The binder covers a patch of Cas2, a bacterial CRISPR-associated endoribonuclease, where a helix lies beside beta strands. The patch mixes small and aromatic side chains with a few charged ones. The binder is a nanobody of 123 residues.

Target sequence: MSGFYLICFDVHHPKRLRKIANEMENFGNRVQRSVFECHLETAQLADLQQRLETLMEPVADQVRYYPLCGKDKQRIIVDGLGQVSADPDFHLV

Starting nanobody: QVQLQESGGGLVQAGDSLRLSCAASGRTDNLQDMGWFRQAPGKEREFVAASGGNPRYADSVKGRFTISRNNAKNTVYLQMNSLKPEDTAVYYCVAVVLGPDEETGLDAVYVYWGQGTQVTVSS

A model of the two together, with the target as the first chain:
């Protein structure tokens, strides 16, 4: 089942943040310096988590995965330039 | 906290079958999904199967592997038929759990991994 996730990083080292952000571009859209919007199935979320674990320093860095339901996504307000990320999936008939 | 215990791995011949099991214990009330990944020597860990509402499979195992779940025992199974040497890997159970973030109180998702069970398929 696919879901919408707001993934938020607290990473203190610029080099690690850059590597993490590069990896995250494979899974979703960067909407703030340390915030990504991702449409992921559960298996993709697990894959992402294990990949990020190799890039992060556990005593210094944090990541949080916030699941948002469809109603929450529809209520996101964007002030300034930008849009809420669209689900890239296609329906099969 | 969730703990995962895999079992059922071993050494078999090409064409043989194995059945893997993974039992979840601890705080399983908000267990969202369980599944299997595998890691062959020198390769990255890769998705194999997820139980979900509708089972999902990697293309390389579709038609040969079947995932099933016993909700009463919080256990998932992976039936592996027509095994090939390329199926040789450590197989990891994974569980995805919903729970509150301690700092914010908001719901967050947590991923737990088992220690893995070795499957070796000789030609």
């Amino acid at each position: 089942m696919s879901g919408f996730y707001l993934i938020c990083f607290d990473v203190h080292h610029p080099k690690r943040l850059r590597k993490i952000a590069n990896e995250m571009e494979n899974f979703g859209n960067r909407v703030q310096r340390s915030v990504f919007e991702c449409h992921l199935e559960t298996a993709q979320l697990a894959d992402l988590q294990q990949r990020l674990e190799t890039l992060m320093e556990p005593v210094a860095d944090q990541v949080r995965y916030y699941p948002l339901c469809g109603k929450d996504k529809q209520r996101i307000i964007v002030d300034g330039l930008g849009q809420v990320s669209a689900d890239p999936d296609f329906h099969l008939v | 906290q969730v703990q995962l215990q895999e079992s059922g791995g071993g050494l078999v011949q090409a064409g043989d079958s194995l059945r893997l099991s993974c039992a979840a214990s601890g705080r399983t009330d908000n267990l969202q999904d369980m599944g299997w990944f595998r890691q062959a020597p020198g390769k990255e860990r890769e998705f194999v199967a997820a139980s979900g509402g509708n089972p999902r499979y990697a293309d390389s195992v579709k038609g040969r592997f079947t995932i099933s779940r016993n909700n009463a025992k919080n256990t998932v199974y992976l039936q592996m038929n027509s095994l090939k040497p390329e199926d040789t890997a450590v197989y990891y159970c994974v569980a995805v759990v919903l729970g509150p973030d301690e700092e914010t109180g908001l719901d967050a998702v947590y991923v737990y991994w088992g220690q893995g069970t070795q499957v070796t398929v000789s030609s």

Everything said here about binding is a prediction, and the structures too are computed rather than measured. Residues are numbered sequentially along each chain, not by an antibody scheme.

The nanobody's framework residues F37, F47 and W113 rest on the target helix at A43, A46, D47 and Q50. Its E44 and R56 form salt bridges with target R51 and E41, respectively, and its long CDR3 loop reaches across the target strand from R64 to P67. Each design mutates the parent sequence, meaning the best nanobody so far, and is compared with it.

## Design 1: L98I

The CDR3 mutation L98I weakens the modelled interaction. In the parent sequence, L98 lies against the ring of target P67. Isoleucine is just as hydrophobic but branches closer to the backbone, which may alter the fit. The variant cannot be placed reliably on the target, so its contacts are unknown.

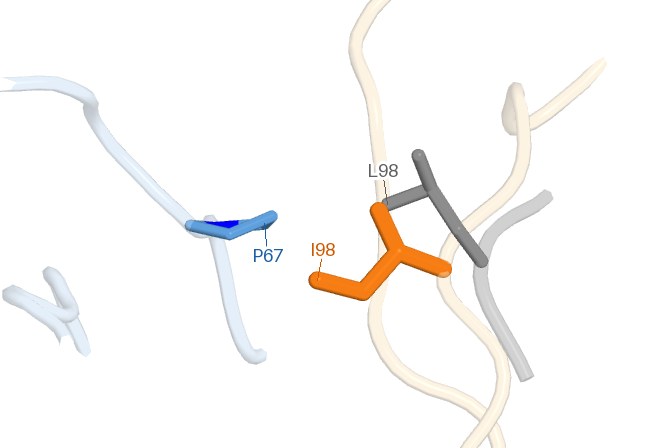
Close-up of L98I near target P67, with the old side chain gray, the new one orange and the target blue. The close-ups each come from a single predicted structure, whose polar contacts are dashed; a bond that most other predictions lack is treated as absent in the text.

## Design 2: D107N

With D107N in CDR3, the modelled interaction gets weaker. D107 only grazes target Y66 and P67, and asparagine keeps its shape while removing its charge. The charge may matter in this setting, but such faint contacts and an uncertain variant structure leave the loss unexplained.

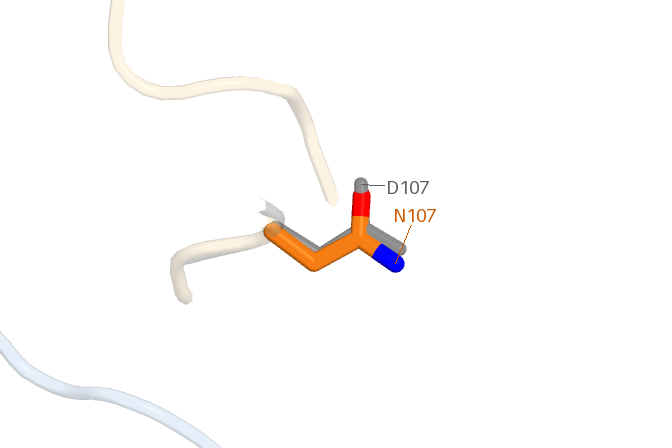
Close-up of D107N, with no target residue near enough to be drawn.

## Design 3: V109T

V109T makes the modelled interaction much weaker. This CDR3 valine nestles against target L45 and P67, while its backbone hydrogen-bonds to that of target Y65. Threonine swaps one methyl for a hydroxyl. No dependable binding arrangement emerges, but the likely cost is putting a polar group into a hydrophobic site.

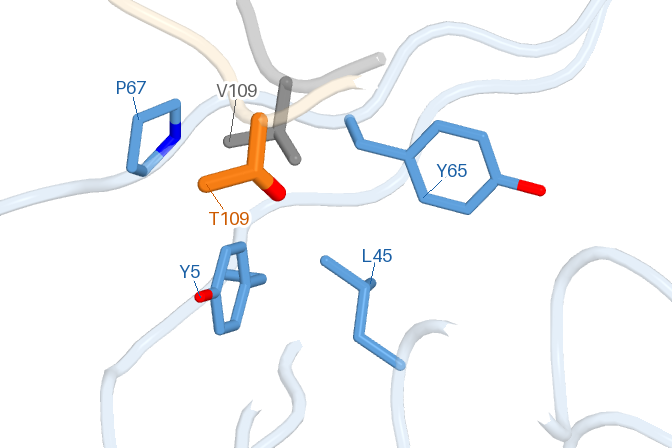
V109T laid onto the parent's pose, with target Y5, L45, Y65 and P67.

## Design 4: V96I and V111I

Together, V96I and V111I give a weaker modelled interaction. Both lie in CDR3 and face the target helix, V96 at T42 and V111 at A46 and Q49. Each mutation adds one carbon, which could crowd a snug contact. The resulting complex is uncertain, and neither mutation can be blamed individually.

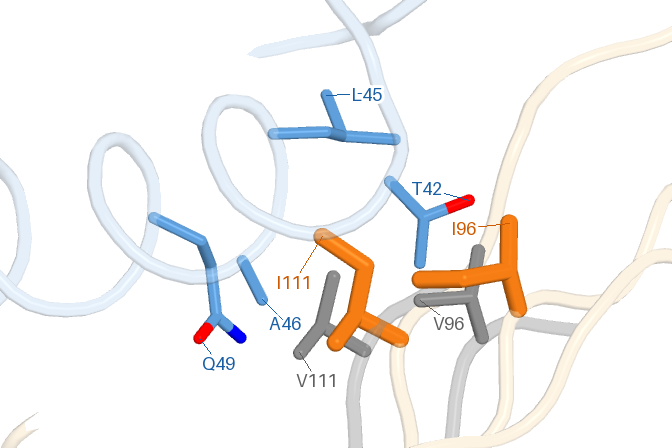
Close-up of V96I and V111I with target T42, L45, A46 and Q49.

## Design 5: D101Q

After D101Q, the modelled interaction is far weaker. D101, in CDR3, lies against target R64, forms a salt bridge with it and hydrogen-bonds to target Y66. Glutamine is longer and neutral, so it cannot supply the ion pair. That probably accounts for the loss, although the variant's position is unresolved.

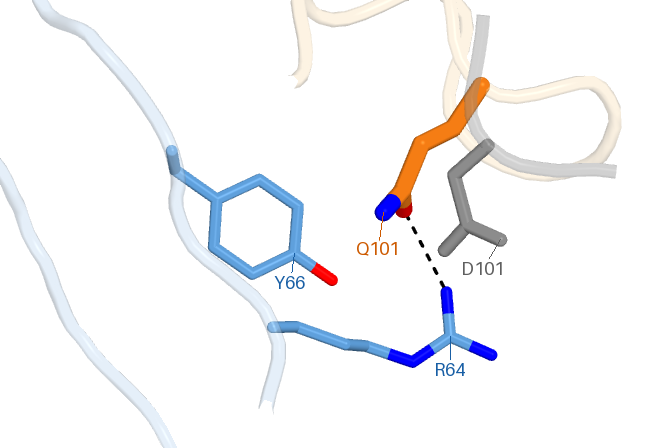
Close-up of D101Q with target R64 and Y66.

## Design 6: V96Y and E103L

The modelled interaction weakens when V96Y and E103L are combined in CDR3. The first puts a large ring where valine met target T42, and the second removes a negative charge beside target R64. Either crowding or lost attraction could be responsible, and there is no trustworthy structure to distinguish them.

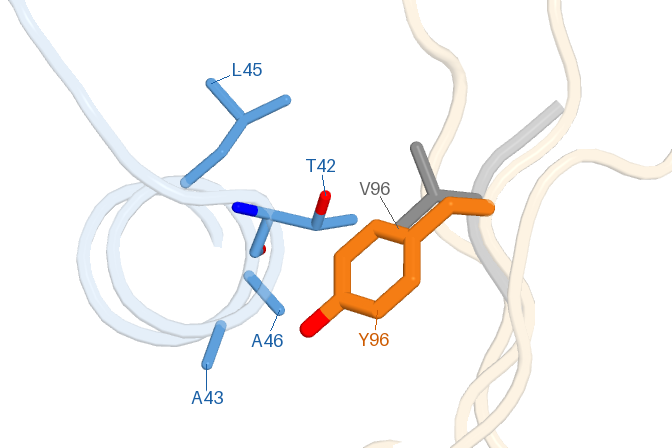
V96Y laid onto the parent's pose, with target T42, A43, L45 and A46.

## Design 7: G52D, L98I and A108V

Combining G52D in CDR2 with L98I and A108V in CDR3 strengthens the modelled interaction. A108 only brushed target Y65 and P67, whereas the larger valine sits against target Y65 and Y66. I98 keeps the contact with target P67, and D52 lightly touches target M1 and T42, where glycine had no steady partner. Nearby, binder V109 gains contacts with target Y5 and Y65, while D101 loses its hydrogen bond to target Y66.

Fuller hydrophobic packing along the strand is a plausible explanation, though no mutation can be credited alone, and L98I was unfavorable by itself. All three enter the parent sequence.

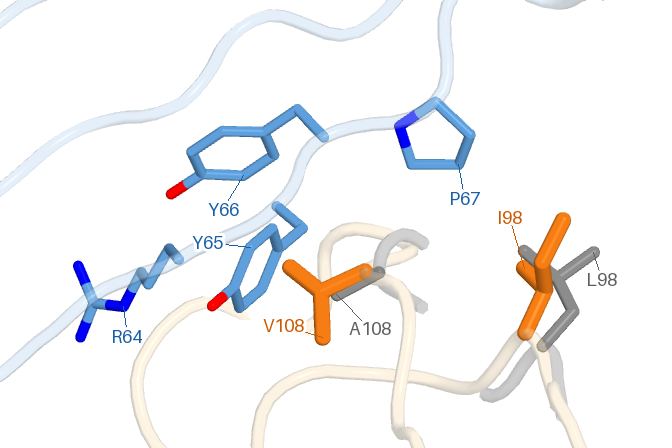
Close-up of A108V and L98I with target R64, Y65, Y66 and P67.

## Design 8: V94I, T104L and V111N

The CDR3 mutations V94I, T104L and V111N leave the modelled interaction much weaker. V94 and T104 had only glancing contacts, with target A46 and R64 respectively. V111 lay firmly against target A46 and Q49, so a polar asparagine there is a reasonable suspect. The variant has no reliable placement, and the three effects cannot be separated.

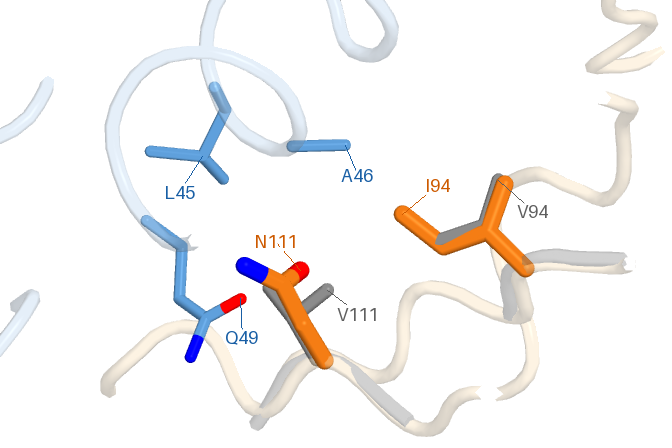
V111N and V94I laid onto the parent's pose, with target L45, A46 and Q49.

## Design 9: A50F

With A50F in CDR2, the modelled interaction gets stronger. Alanine scarcely reached target A43, but the phenylalanine ring covers both T42 and A43. These small helix residues appear to leave room for a large, flat side chain that buries more surface. This single mutation joins the parent sequence.

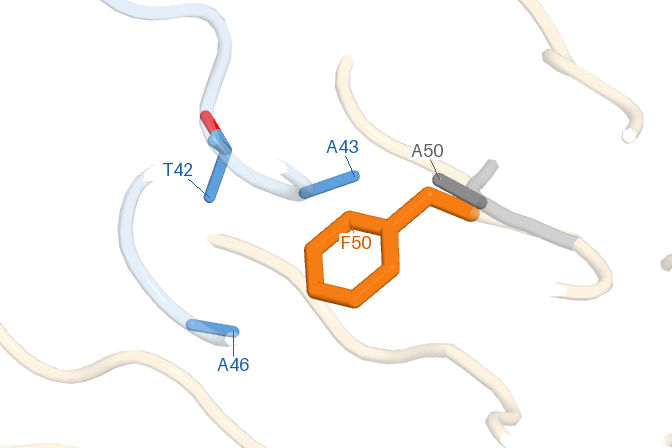
Close-up of A50F with target T42, A43 and A46.

## Design 10: D101W and D107V

Introducing D101W and D107V weakens the modelled interaction greatly. Tryptophan finds no steady partner where D101 paired with target R64, and binder E103 loses the salt bridge it makes to that arginine in the current parent. Binder V108 also loses contact with target Y65. V107 now rests on target P67, but this small hydrophobic gain apparently cannot offset the losses.

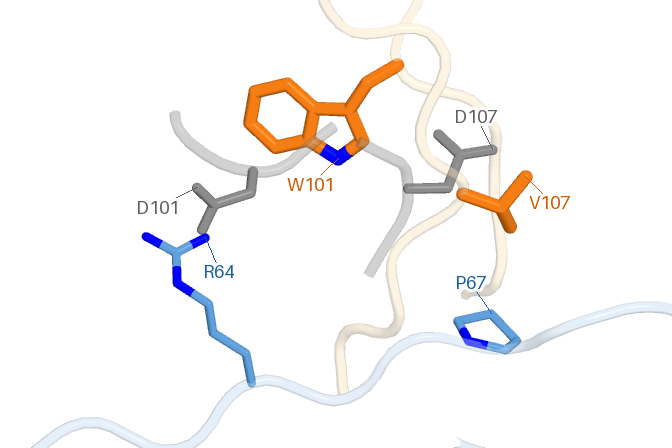
Close-up of D107V and D101W with target R64 and P67.

## Design 11: V109L

V109L yields a weaker modelled interaction. Valine fitted among target Y5, L45, Y65 and P67. Leucine keeps the backbone hydrogen bond but packs against only Y5 and L45, and binder D33 loses a hydrogen bond to target T42. Taken with the threonine result, this suggests that the site selects for shape as well as hydrophobicity.

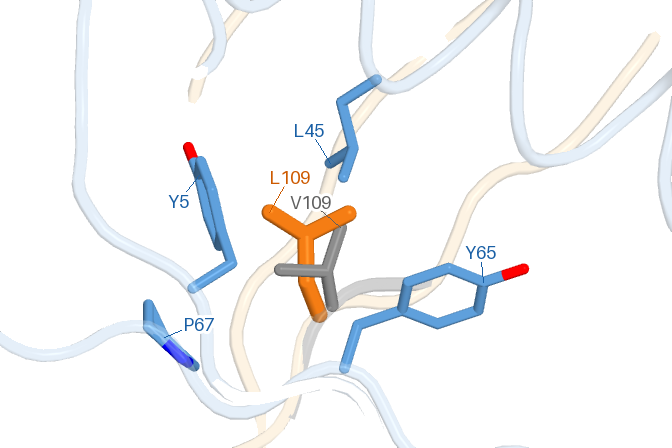
Close-up of V109L with target Y5, L45, Y65 and P67.

## Design 12: D33S, F50Y and D101Y

The modelled interaction gets weaker with D33S, F50Y and D101Y. In CDR1, serine gives up the hydrogen bond and most of the contact that D33 made with target T42. Y50 keeps the ring's packing and adds hydrogen bonds to target E41 and the M1 backbone. Y101 stays against target R64 and hydrogen-bonds to target Q62, but cannot form a salt bridge. Binder V108 loses contact with target Y65. The new hydrogen bonds seem insufficient compensation, though F50Y alone is untested.

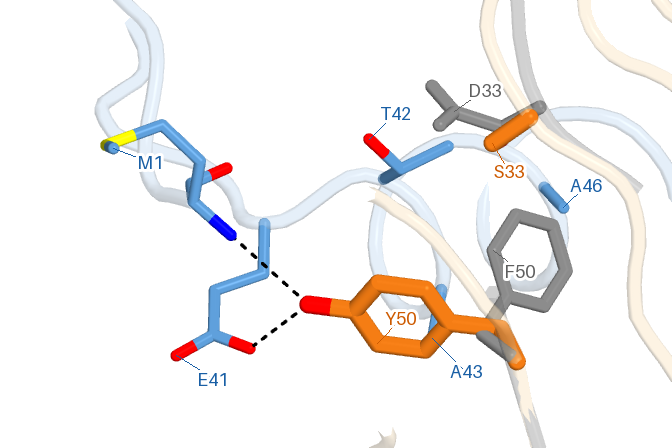
Close-up of F50Y and D33S with target M1, E41, T42, A43 and A46.

## Design 13: I98T and D101R

Pairing I98T with D101R weakens the modelled interaction. The smaller, polar threonine loses hold of target P67. R101 makes no steady contact, as might be expected of a positive charge brought near target R64. Binder D107 settles onto target P67, but E103 loses its salt bridge, and V108 and V109 lose contact with target Y65 and Y5, respectively. The disturbance appears to spread along CDR3.

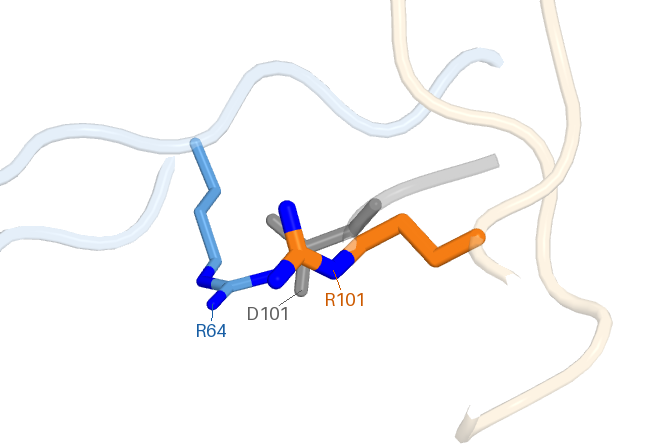
Close-up of D101R with target R64.

## Design 14: D52L, D101E and L106E

D52L, D101E and L106E together make the modelled interaction far weaker. In the current parent, D52 hydrogen-bonds to the backbone of target M1, which a leucine side chain cannot do. Glutamate at 101 preserves the charge but lengthens its reach, while at 106 it replaces a CDR3 leucine lying against target Y66. The complex is too uncertain to show which change matters most.

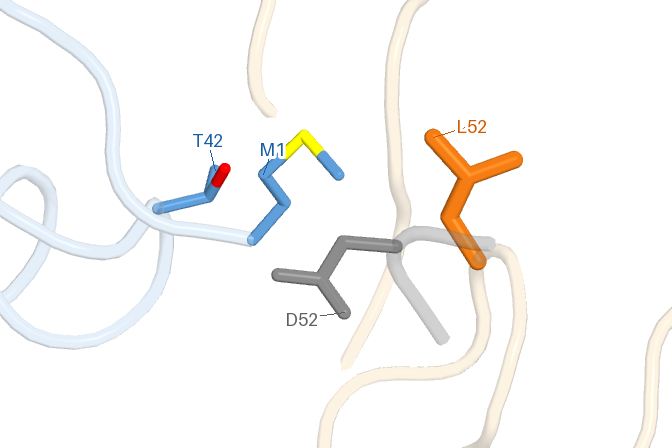
D52L laid onto the parent's pose, with target M1 and T42.

## Design 15: D107E

With D107E, the modelled interaction stays about the same. Both acidic side chains merely skim target Y65, Y66 and P67, so the extra carbon has little to gain or disturb. Together with D107N, this hints that charge matters more than length here. The parent sequence keeps D107.

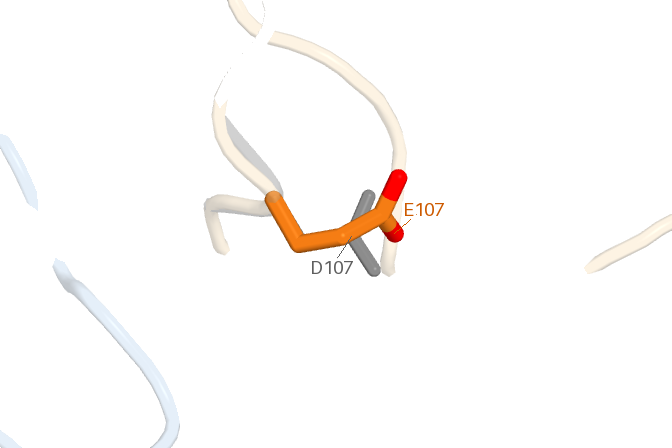
Close-up of D107E, with no target residue near enough to be drawn.

## Design 16: D52L and V109L

A much weaker modelled interaction follows from D52L with V109L. The variant's placement is uncertain, but leucine cannot reproduce the D52 hydrogen bond to target M1, and it already fitted less well than V109 around target Y65 and P67. Since the drop exceeds that for V109L alone, D52L probably adds a cost.

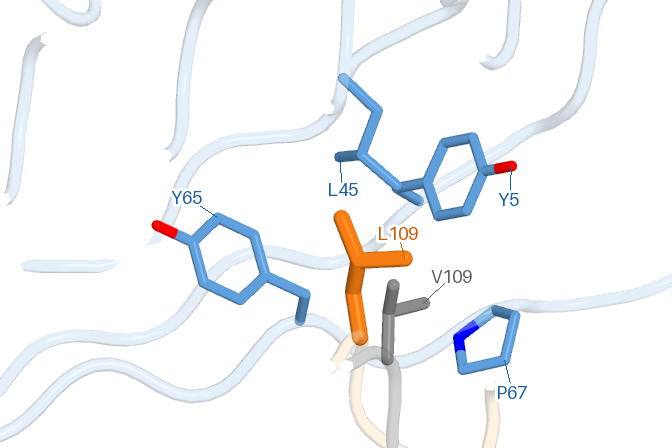
V109L laid onto the parent's pose, with target Y5, L45, Y65 and P67.

## Design 17: Q32L and V96I

Q32L in CDR1, together with V96I, makes the modelled interaction stronger. Glutamine had no steady target contact, whereas leucine lies against target T42. I96 maintains valine's contact with the same threonine, so the pair plausibly encloses it in more hydrophobic surface. V96I appeared earlier in a weaker design, with a different partner and parent, and its own contribution remains unknown. Both mutations are kept.

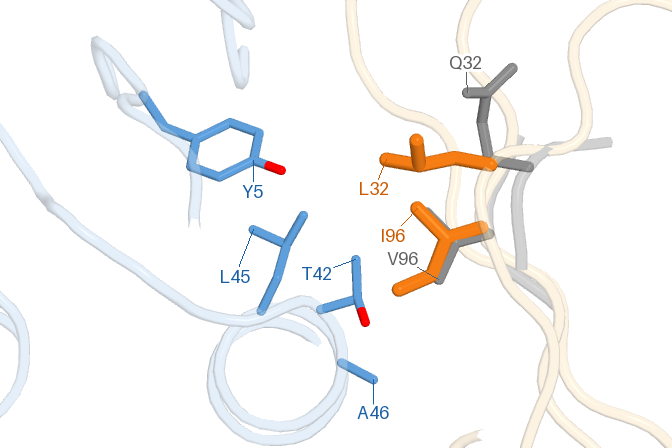
Close-up of V96I and Q32L with target Y5, T42, L45 and A46.

## What the target asks of a binder

The best design overall carries Q32L, A50F, G52D, V96I, L98I and A108V. Its modelled interaction is much stronger than that of the starting nanobody, and the interface is predicted with moderate confidence.

Final nanobody: QVQLQESGGGLVQAGDSLRLSCAASGRTDNLLDMGWFRQAPGKEREFVAFSDGNPRYADSVKGRFTISRNNAKNTVYLQMNSLKPEDTAVYYCVAIVIGPDEETGLDVVYVYWGQGTQVTVSS

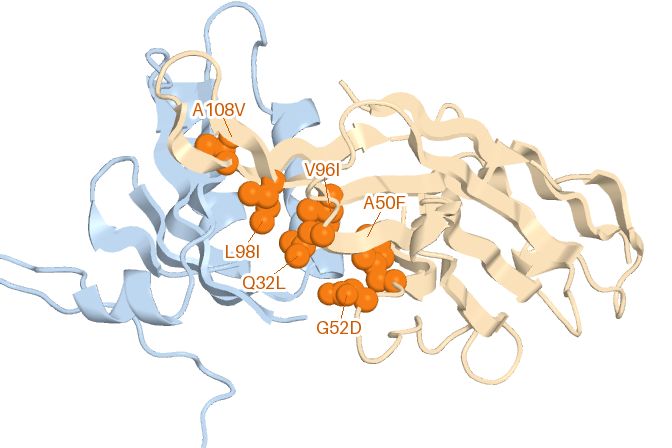
The whole final complex, with the target pale blue, the binder pale orange and the mutated side chains as orange spheres.

On the target helix, the predictions favor hydrophobic cover over T42, A43 and A46. Binder F50 has the clearest support, accompanied by L32, I96, V111 and the framework aromatics F37, F47 and W113, while D33 hydrogen-bonds to target T42.

Along the strand, they favor valine at binder position 109, fitted among target Y5, L45, Y65 and P67, with the aliphatic I98, L106 and V108 alongside. Target R64 calls for negative charge, supplied by binder D101 and E103. The untested E44 and R56 provide further salt bridges.

The changes to avoid are a polar or longer side chain at 109 and replacement of D101, since every design containing one was predicted to bind more weakly. Removing the charge at 107 is also disfavored and, on less direct evidence, so are leucine at 52 and polar residues at 98, 106 or 111.